# A nanobody against a Hyphomicrobiales copper(I)-binding protein

The target was a copper(I)-binding protein from Hyphomicrobiales, or possibly one domain of it.

Target sequence: MMPLSRSFRSLLAAGLIAAGGSAFAQGAGPIEVGDLTISHAWTRATPPGAPSAGGYLTISNAGSESDRLVSVSAPFAKESVVHSMSMQDGVMKMRAMSEGLEIQPGESVTLEPGGNHVMFMGLRSALTEGKSVPATLTFARAGKVEISLPTARIGATQPPEASK

Starting nanobody, numbered sequentially along the chain: QVQLQESGGGLVQAGGSLRLSCAASGSDFSIRIMGWYRQAPGKQRELLASITPSGRTNYADSVKDRFTISRDNAKNTVYLQINSLKPEDTAVYYCNSRIRRYGGPAESYWGQGTQVTVSS

The two are predicted to dock like this:
Amino acid sequence: MMPLSRSFRSLLAAGLIAAGGSAFAQGAGPIEVGDLTISHAWTRATPPGAPSAGGYLTISNAGSESDRLVSVSAPFAKESVVHSMSMQDGVMKMRAMSEGLEIQPGESVTLEPGGNHVMFMGLRSALTEGKSVPATLTFARAGKVEISLPTARIGATQPPEASK
Amino acid sequence: QVQLQESGGGLVQAGGSLRLSCAASGSDFSIRIMGWYRQAPGKQRELLASITPSGRTNYADSVKDRFTISRDNAKNTVYLQINSLKPEDTAVYYCNSRIRRYGGPAESYWGQGTQVTVSS
Repeated sequence: MMPLSRSFRSLLAAGLIAAGGSAFAQGAGPIEVGDLTISHAWTRATPPGAPSAGGYLTISNAGSESDRLVSVSAPFAKESVVHSMSMQDGVMKMRAMSEGLEIQPGESVTLEPGGNHVMFMGLRSALTEGKSVPATLTFARAGKVEISLPTARIGATQPPEASK
Repeated sequence: QVQLQESGGGLVQAGGSLRLSCAASGSDFSIRIMGWYRQAPGKQRELLASITPSGRTNYADSVKDRFTISRDNAKNTVYLQINSLKPEDTAVYYCNSRIRRYGGPAESYWGQGTQVTVSS
């Protein structure tokens, strides 16, 4: 029974390596741009041939002036837009936000499943669980920032390694 | 919904210090930007400091060198250390959270406040 303790120590060392890196990326972030902090960035895997995927993140404005997310781009999609969700006659409707998404001073705004989100359309390939994909956000005041979106499983409602 | 509860106020002589605390309920503290405000009698509430989920801070110029905001996400608590207090710092101090989730309207949550009184 004594040899198992040495094997456990080797496994613990390997576990420490795994825990040191990706365990802190509850979605990608934080990344700062101007007065904004981008946190909890993520997407989810798609079935083969899916035409679109959602993108999710939290934007916090620590400044004294509002800002606005005006556009998103990603090399894996032909087009990327911010969508709003609303209920109309008992049906959930998605609409592109042509004026962008405002973030008021002292405010956190979430983009999340069931709410406002990024829609990546015209996917050039499926999004694969466990592989991060890049996107660029453009803010009216803070400018451009590149982010990385870890890809959660199909149907996930939280970032990869959520509830860590 | 979040509930906020401030504590740590009291009577202090000029030049003194207090540490204010704001306990927050709810499961989403970690995504919230938190703020401290104050309101003196007959005046509007003014923002003193804010802190992002990641710990980035911002301060009003009037308190920048004397006040320090911090947070402990494990305890769902935000703090304001207020040093070198002056009689003009006498006010009710409020903690605040402002968030917009699920495509809904912006929601702003306030505590009941804690009184700070600075005597000369």

Every structure and binding change here came from computation, not from measurement.

## CDR1 and CDR3 along the target's strand

Our first trial paired P53K with R101Y, and the variant was predicted to associate far less readily than the baseline, our starting design. P53, in CDR2, had only grazed the target's S60, while R101, in CDR3, had rested on the target's T110 and formed a salt bridge with its E112. Tyrosine has no positive charge to offer that glutamate. But no reliable pose emerged, and we could not apportion the blame.

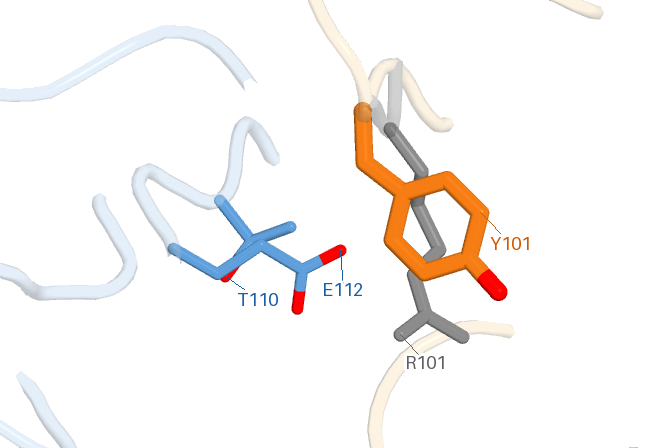
The binder's R101Y swap near the target's T110 and E112, with the old side chain gray, the new one orange and target residues blue. These views use one predicted model apiece and draw its polar contacts as dashes; the discussion ignores those that don't recur across predictions.

Trial 2 combined R98F and A106I, which the model said greatly weakened the interface. R98 had hydrogen-bonded to the target's Q104 and P105 backbone, lain against its E107 and paired backbones with its S108. The binder's A106 had just brushed that same glutamate. The complex could not be placed with confidence, perhaps because greasy side chains suit this polar patch poorly.

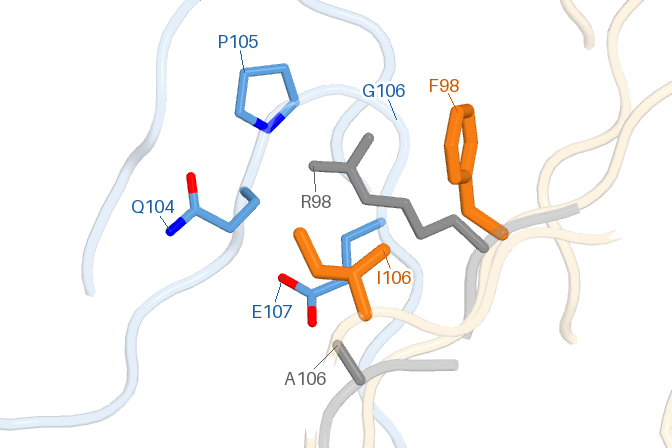
R98F and A106I beside the target's Q104, P105, G106 and E107.

In trial 3 we changed the binder with I33L and R101S, and the predicted outcome was a steep decline in binding. I33, in CDR1, had nestled against the target's A62 and G106 through S108. Leucine branches differently and might have fitted badly, but serine also gave up the charge facing the target's E112. With no trustworthy pose, either could have been responsible.

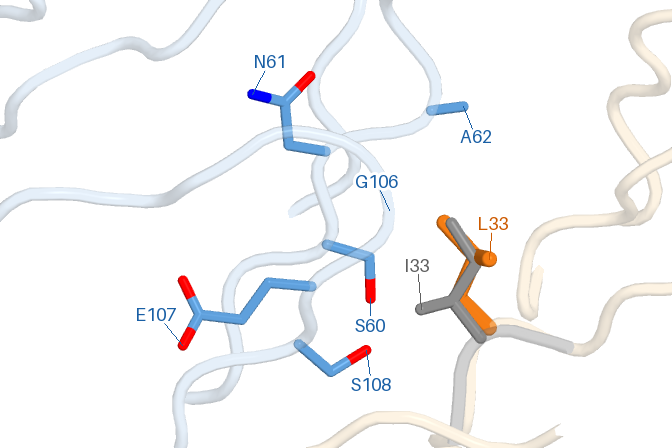
I33L near the target's A62, G106, E107 and S108.

The variant in trial 4, R32H with R101E, was expected to bind much less readily than the baseline. R32 had made only glancing contact with the target's S108. The likelier trouble was at binder position 101, where an acid replaced the partner of the target's E112 and would tend to repel it. Again, the model found no convincing arrangement.

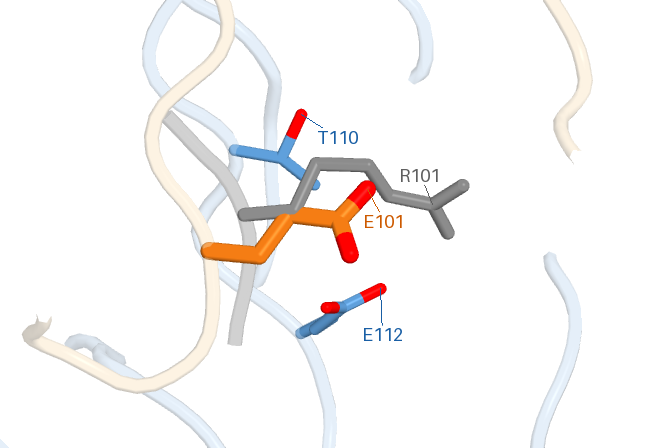
R101E with the target's T110 and E112.

Trial 5 brought R98Y and R100I, and the modelled interface weakened sharply. R100 had been busy: it formed a salt bridge with the target's E107, reached the backbone of its E102, leaned on its V109 and paired backbones with its S108 and T110. The pose became uncertain, plausibly because both arginines flanking the target's E107 were gone.

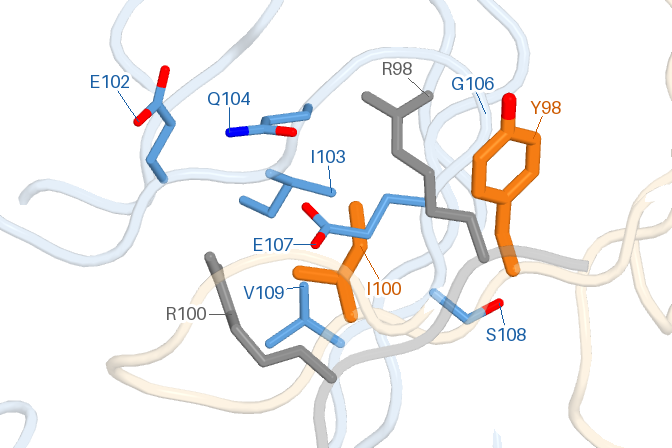
R100I and R98Y, overlaid on the earlier pose, near the target's E102, Q104, E107 and V109.

For trial 6 the swaps were I31Y and R98Y, and predicted binding fell a long way. I31 had sat against the target's H40, with its backbone bonded to the target's S108. A tyrosine might have crowded that spot, though no dependable pose was available to check. R98Y was also shared with the previous trial, so we could not convict I31Y.

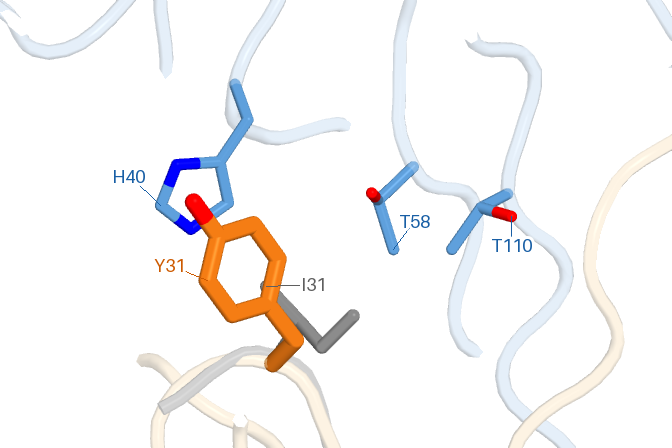
I31Y, overlaid on the earlier pose, beside the target's H40, T58 and T110.

## The CDR2 edge and the strand contacts

Trial 7 joined T52Q to R56L, giving a variant predicted to associate far less readily. T52 had lightly touched the target's T37, S60 and A62. R56 had lain along the target's E32 and D35, with a salt bridge to the latter and a hydrogen bond to the G34 backbone. No credible pose remained. Leucine may have been too nonpolar for this acidic edge, or glutamine too long for its space.

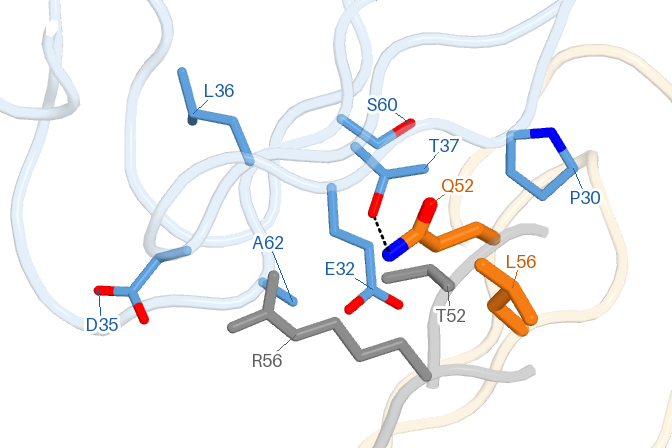
R56L and T52Q near the target's E32, D35, T37, S60 and A62.

Trial 8 was a single swap, S54Q, and the model said it severely weakened the interface. The small serine had fitted against the target's P30, whereas the glutamine variant had no well-defined pose. That suggested little room at this turn of CDR2.

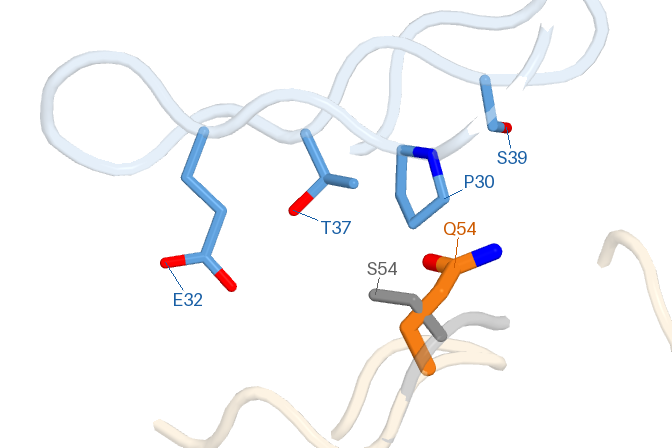
S54Q with the target's P30, E32, T37 and S39.

Trial 9 made another lone change, R101H, and the computed result was a large decline in binding. Histidine is shorter than arginine and mostly neutral, so it probably could not sustain the salt bridge to the target's E112. The pose was unresolved, as with tyrosine, serine and glutamate here, but this time no second swap clouded the result.

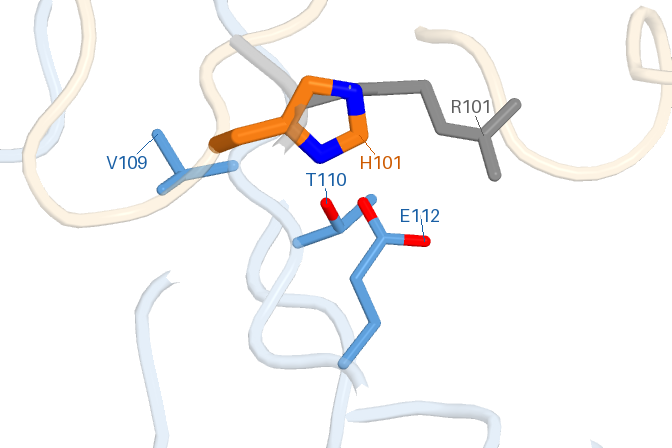
R101H, overlaid on the earlier pose, beside the target's V109, T110 and E112.

With I33T and R56K, in trial 10, the binder was predicted to associate more readily than the baseline. T33 packed less widely than isoleucine had, retaining the target's G106, but it kept the backbone bond to the target's S108 and added a side-chain hydrogen bond to it. K56 held the contacts with the target's E32, G34 and D35, though without the salt bridge.

Elsewhere, the binder's S50 gained a hydrogen bond to the target's A62 backbone, and R98 lost its bond to the target's Q104. Threonine's hydroxyl was an appealing explanation, but neither swap was tested alone. Both went into the new baseline.

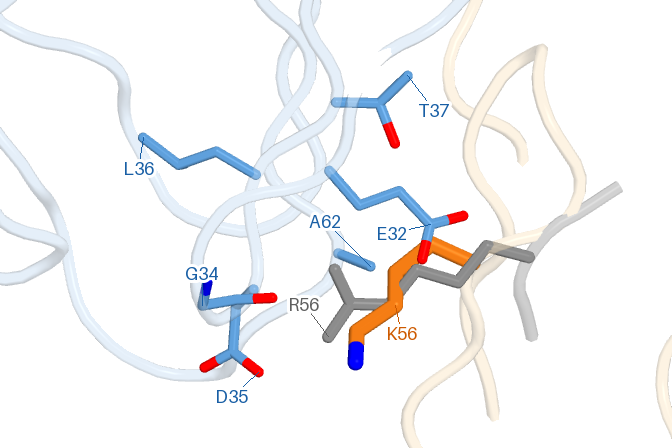
R56K near the target's E32, G34, D35 and A62.

Trial 11 introduced R98N and R100N, which the model said weakened the interface. N98 drew back from the target's G106 through S108. N100 kept the backbone pairing and hydrogen-bonded to the target's E107, but lost the salt bridge and the bond to its E102. The binder's Y102 also left the target's E112 for its M85. Despite new contacts nearby, short neutral amides seemed poor substitutes for arginine's reach and charge, and we kept the baseline.

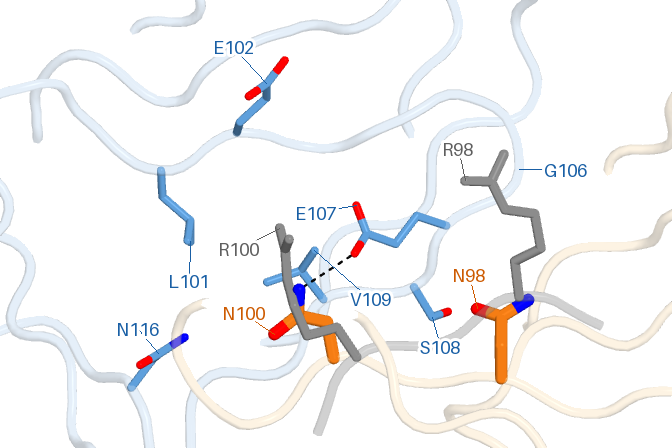
R100N and R98N beside the target's E102, G106, E107, S108 and V109.

In trial 12 the changes were S54L and R100H, and predicted binding dropped heavily. In this baseline, S54 both touched the target's P30 and hydrogen-bonded to its E32 and T37. Leucine added bulk there, while histidine probably forfeited the salt bridge to the target's E107. Either might explain why no firm pose was found.

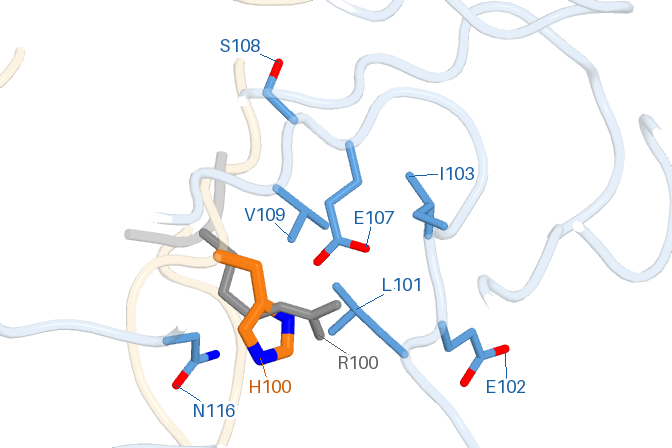
R100H near the target's E102, E107, S108 and V109.

Trial 13 made the swap S54G, and this variant was expected to bind more readily than the baseline. Glycine gave up serine's hydrogen bonds and only skimmed the target's P30, E32 and T37, so the contacts did not explain the gain. Considering glutamine and leucine, it may have relieved crowding or let the turn relax. G54 was carried forward.

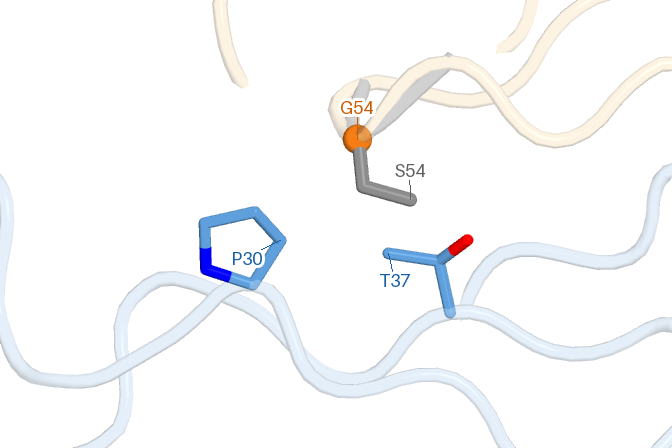
S54G, with the old binder overlaid on the new pose, beside the target's P30 and T37.

## The tips of the loops

Trial 14 combined Y102R and G103A in CDR3, and the modelled interface grew stronger. Y102 had contacted the target's E112, whereas R102 lay against its M92 and hydrogen-bonded to its G114 backbone. G103 had hardly engaged, but A103 paired backbones with the target's M85, packed against its S86 and bonded to its N116.

The binder's R101 also gained a backbone bond to the target's N116, and A106 settled onto the target's E107, although R98 lost touch with the target's G106. The loop appeared to have found a further anchor. Both swaps joined the baseline and shared the credit.

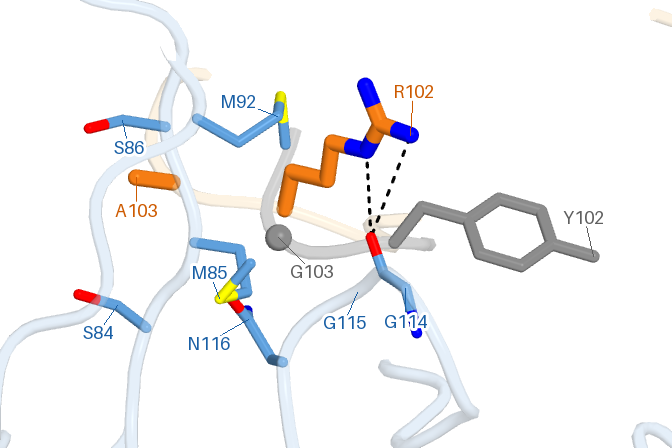
Y102R and G103A, with the old binder overlaid on the new pose, near the target's M85, S86, M92, G114 and N116.

Trial 15 changed only R100Y, and the predicted outcome was a major decline in binding. Tyrosine could not replace the salt bridge to the target's E107, and no secure pose emerged. This isolated what the isoleucine, asparagine and histidine variants had suggested: the position seemed to need a long, positive side chain.

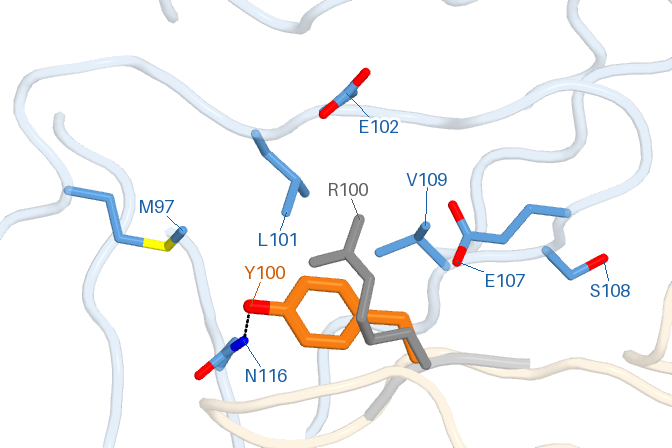
R100Y beside the target's E102, E107, S108 and V109.

The G54Q variant, in trial 16, was predicted to associate far less readily than the baseline. Glutamine made more contacts than glycine, packing against the target's P30 and T37 and hydrogen-bonding to its S39, while K56 gained contact with the target's D35. However, the binder's T52 lost its hydrogen bond and packing with the target's T37, and P53 came away from the target's S60. The larger side chain seemed to win its own contacts by displacing its neighbours, so glycine stayed.

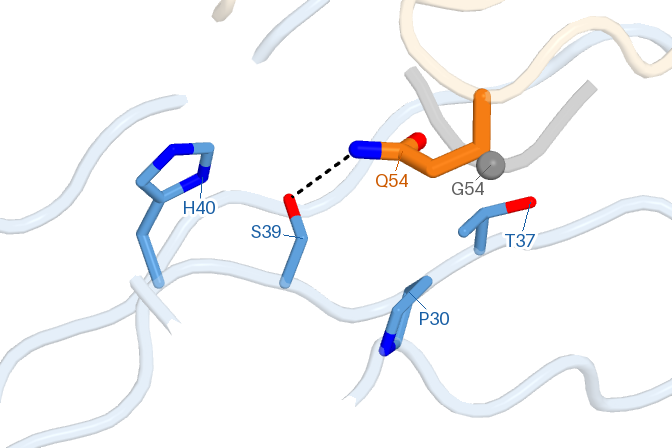
G54Q with the target's P30, T37, S39 and H40.

## The whole interface

The best design came from trial 14 and carried I33T, S54G, R56K, Y102R and G103A. It was predicted to bind far better than the start, with a confidently modelled interface.

Final sequence: QVQLQESGGGLVQAGGSLRLSCAASGSDFSIRTMGWYRQAPGKQRELLASITPGGKTNYADSVKDRFTISRDNAKNTVYLQINSLKPEDTAVYYCNSRIRRRAGPAESYWGQGTQVTVSS

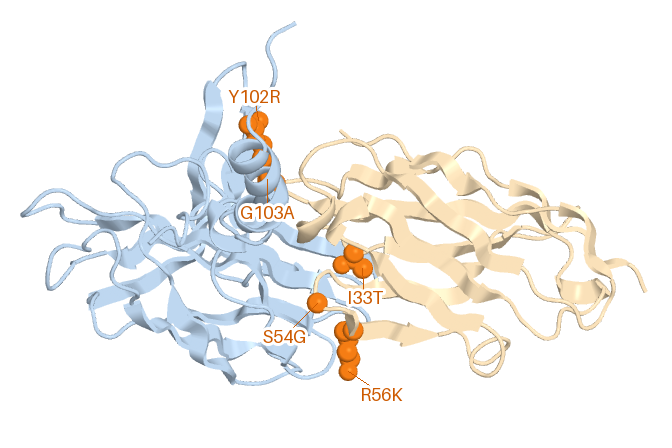
The final complex, with the target pale blue, the binder pale orange and the side chains that differ from the start as orange spheres.

The predictions favored a CDR3 that paired backbones with the target's S108 and T110 and presented arginines to the acids on that strand. The clearest requirements were R100 for the target's E107 and R101 for its E112. R98 also looked worth keeping, though it was never changed alone. Further along, R102 and a small A103 together extended the interface to the target's M85, M92, G114 and N116.

In CDR1, the favored design kept a hydrophobic I31 against the target's H40 and a small, polar T33 by its S108. In CDR2, it had glycine at 54, T52 and P53 seated on the target's T37 and S60, and a long, positive K56 near the target's E32. The predictions argued against neutral or acidic replacements for the arginines at binder positions 98, 100 and 101, and against bulk at 54, even when that bulk made new contacts.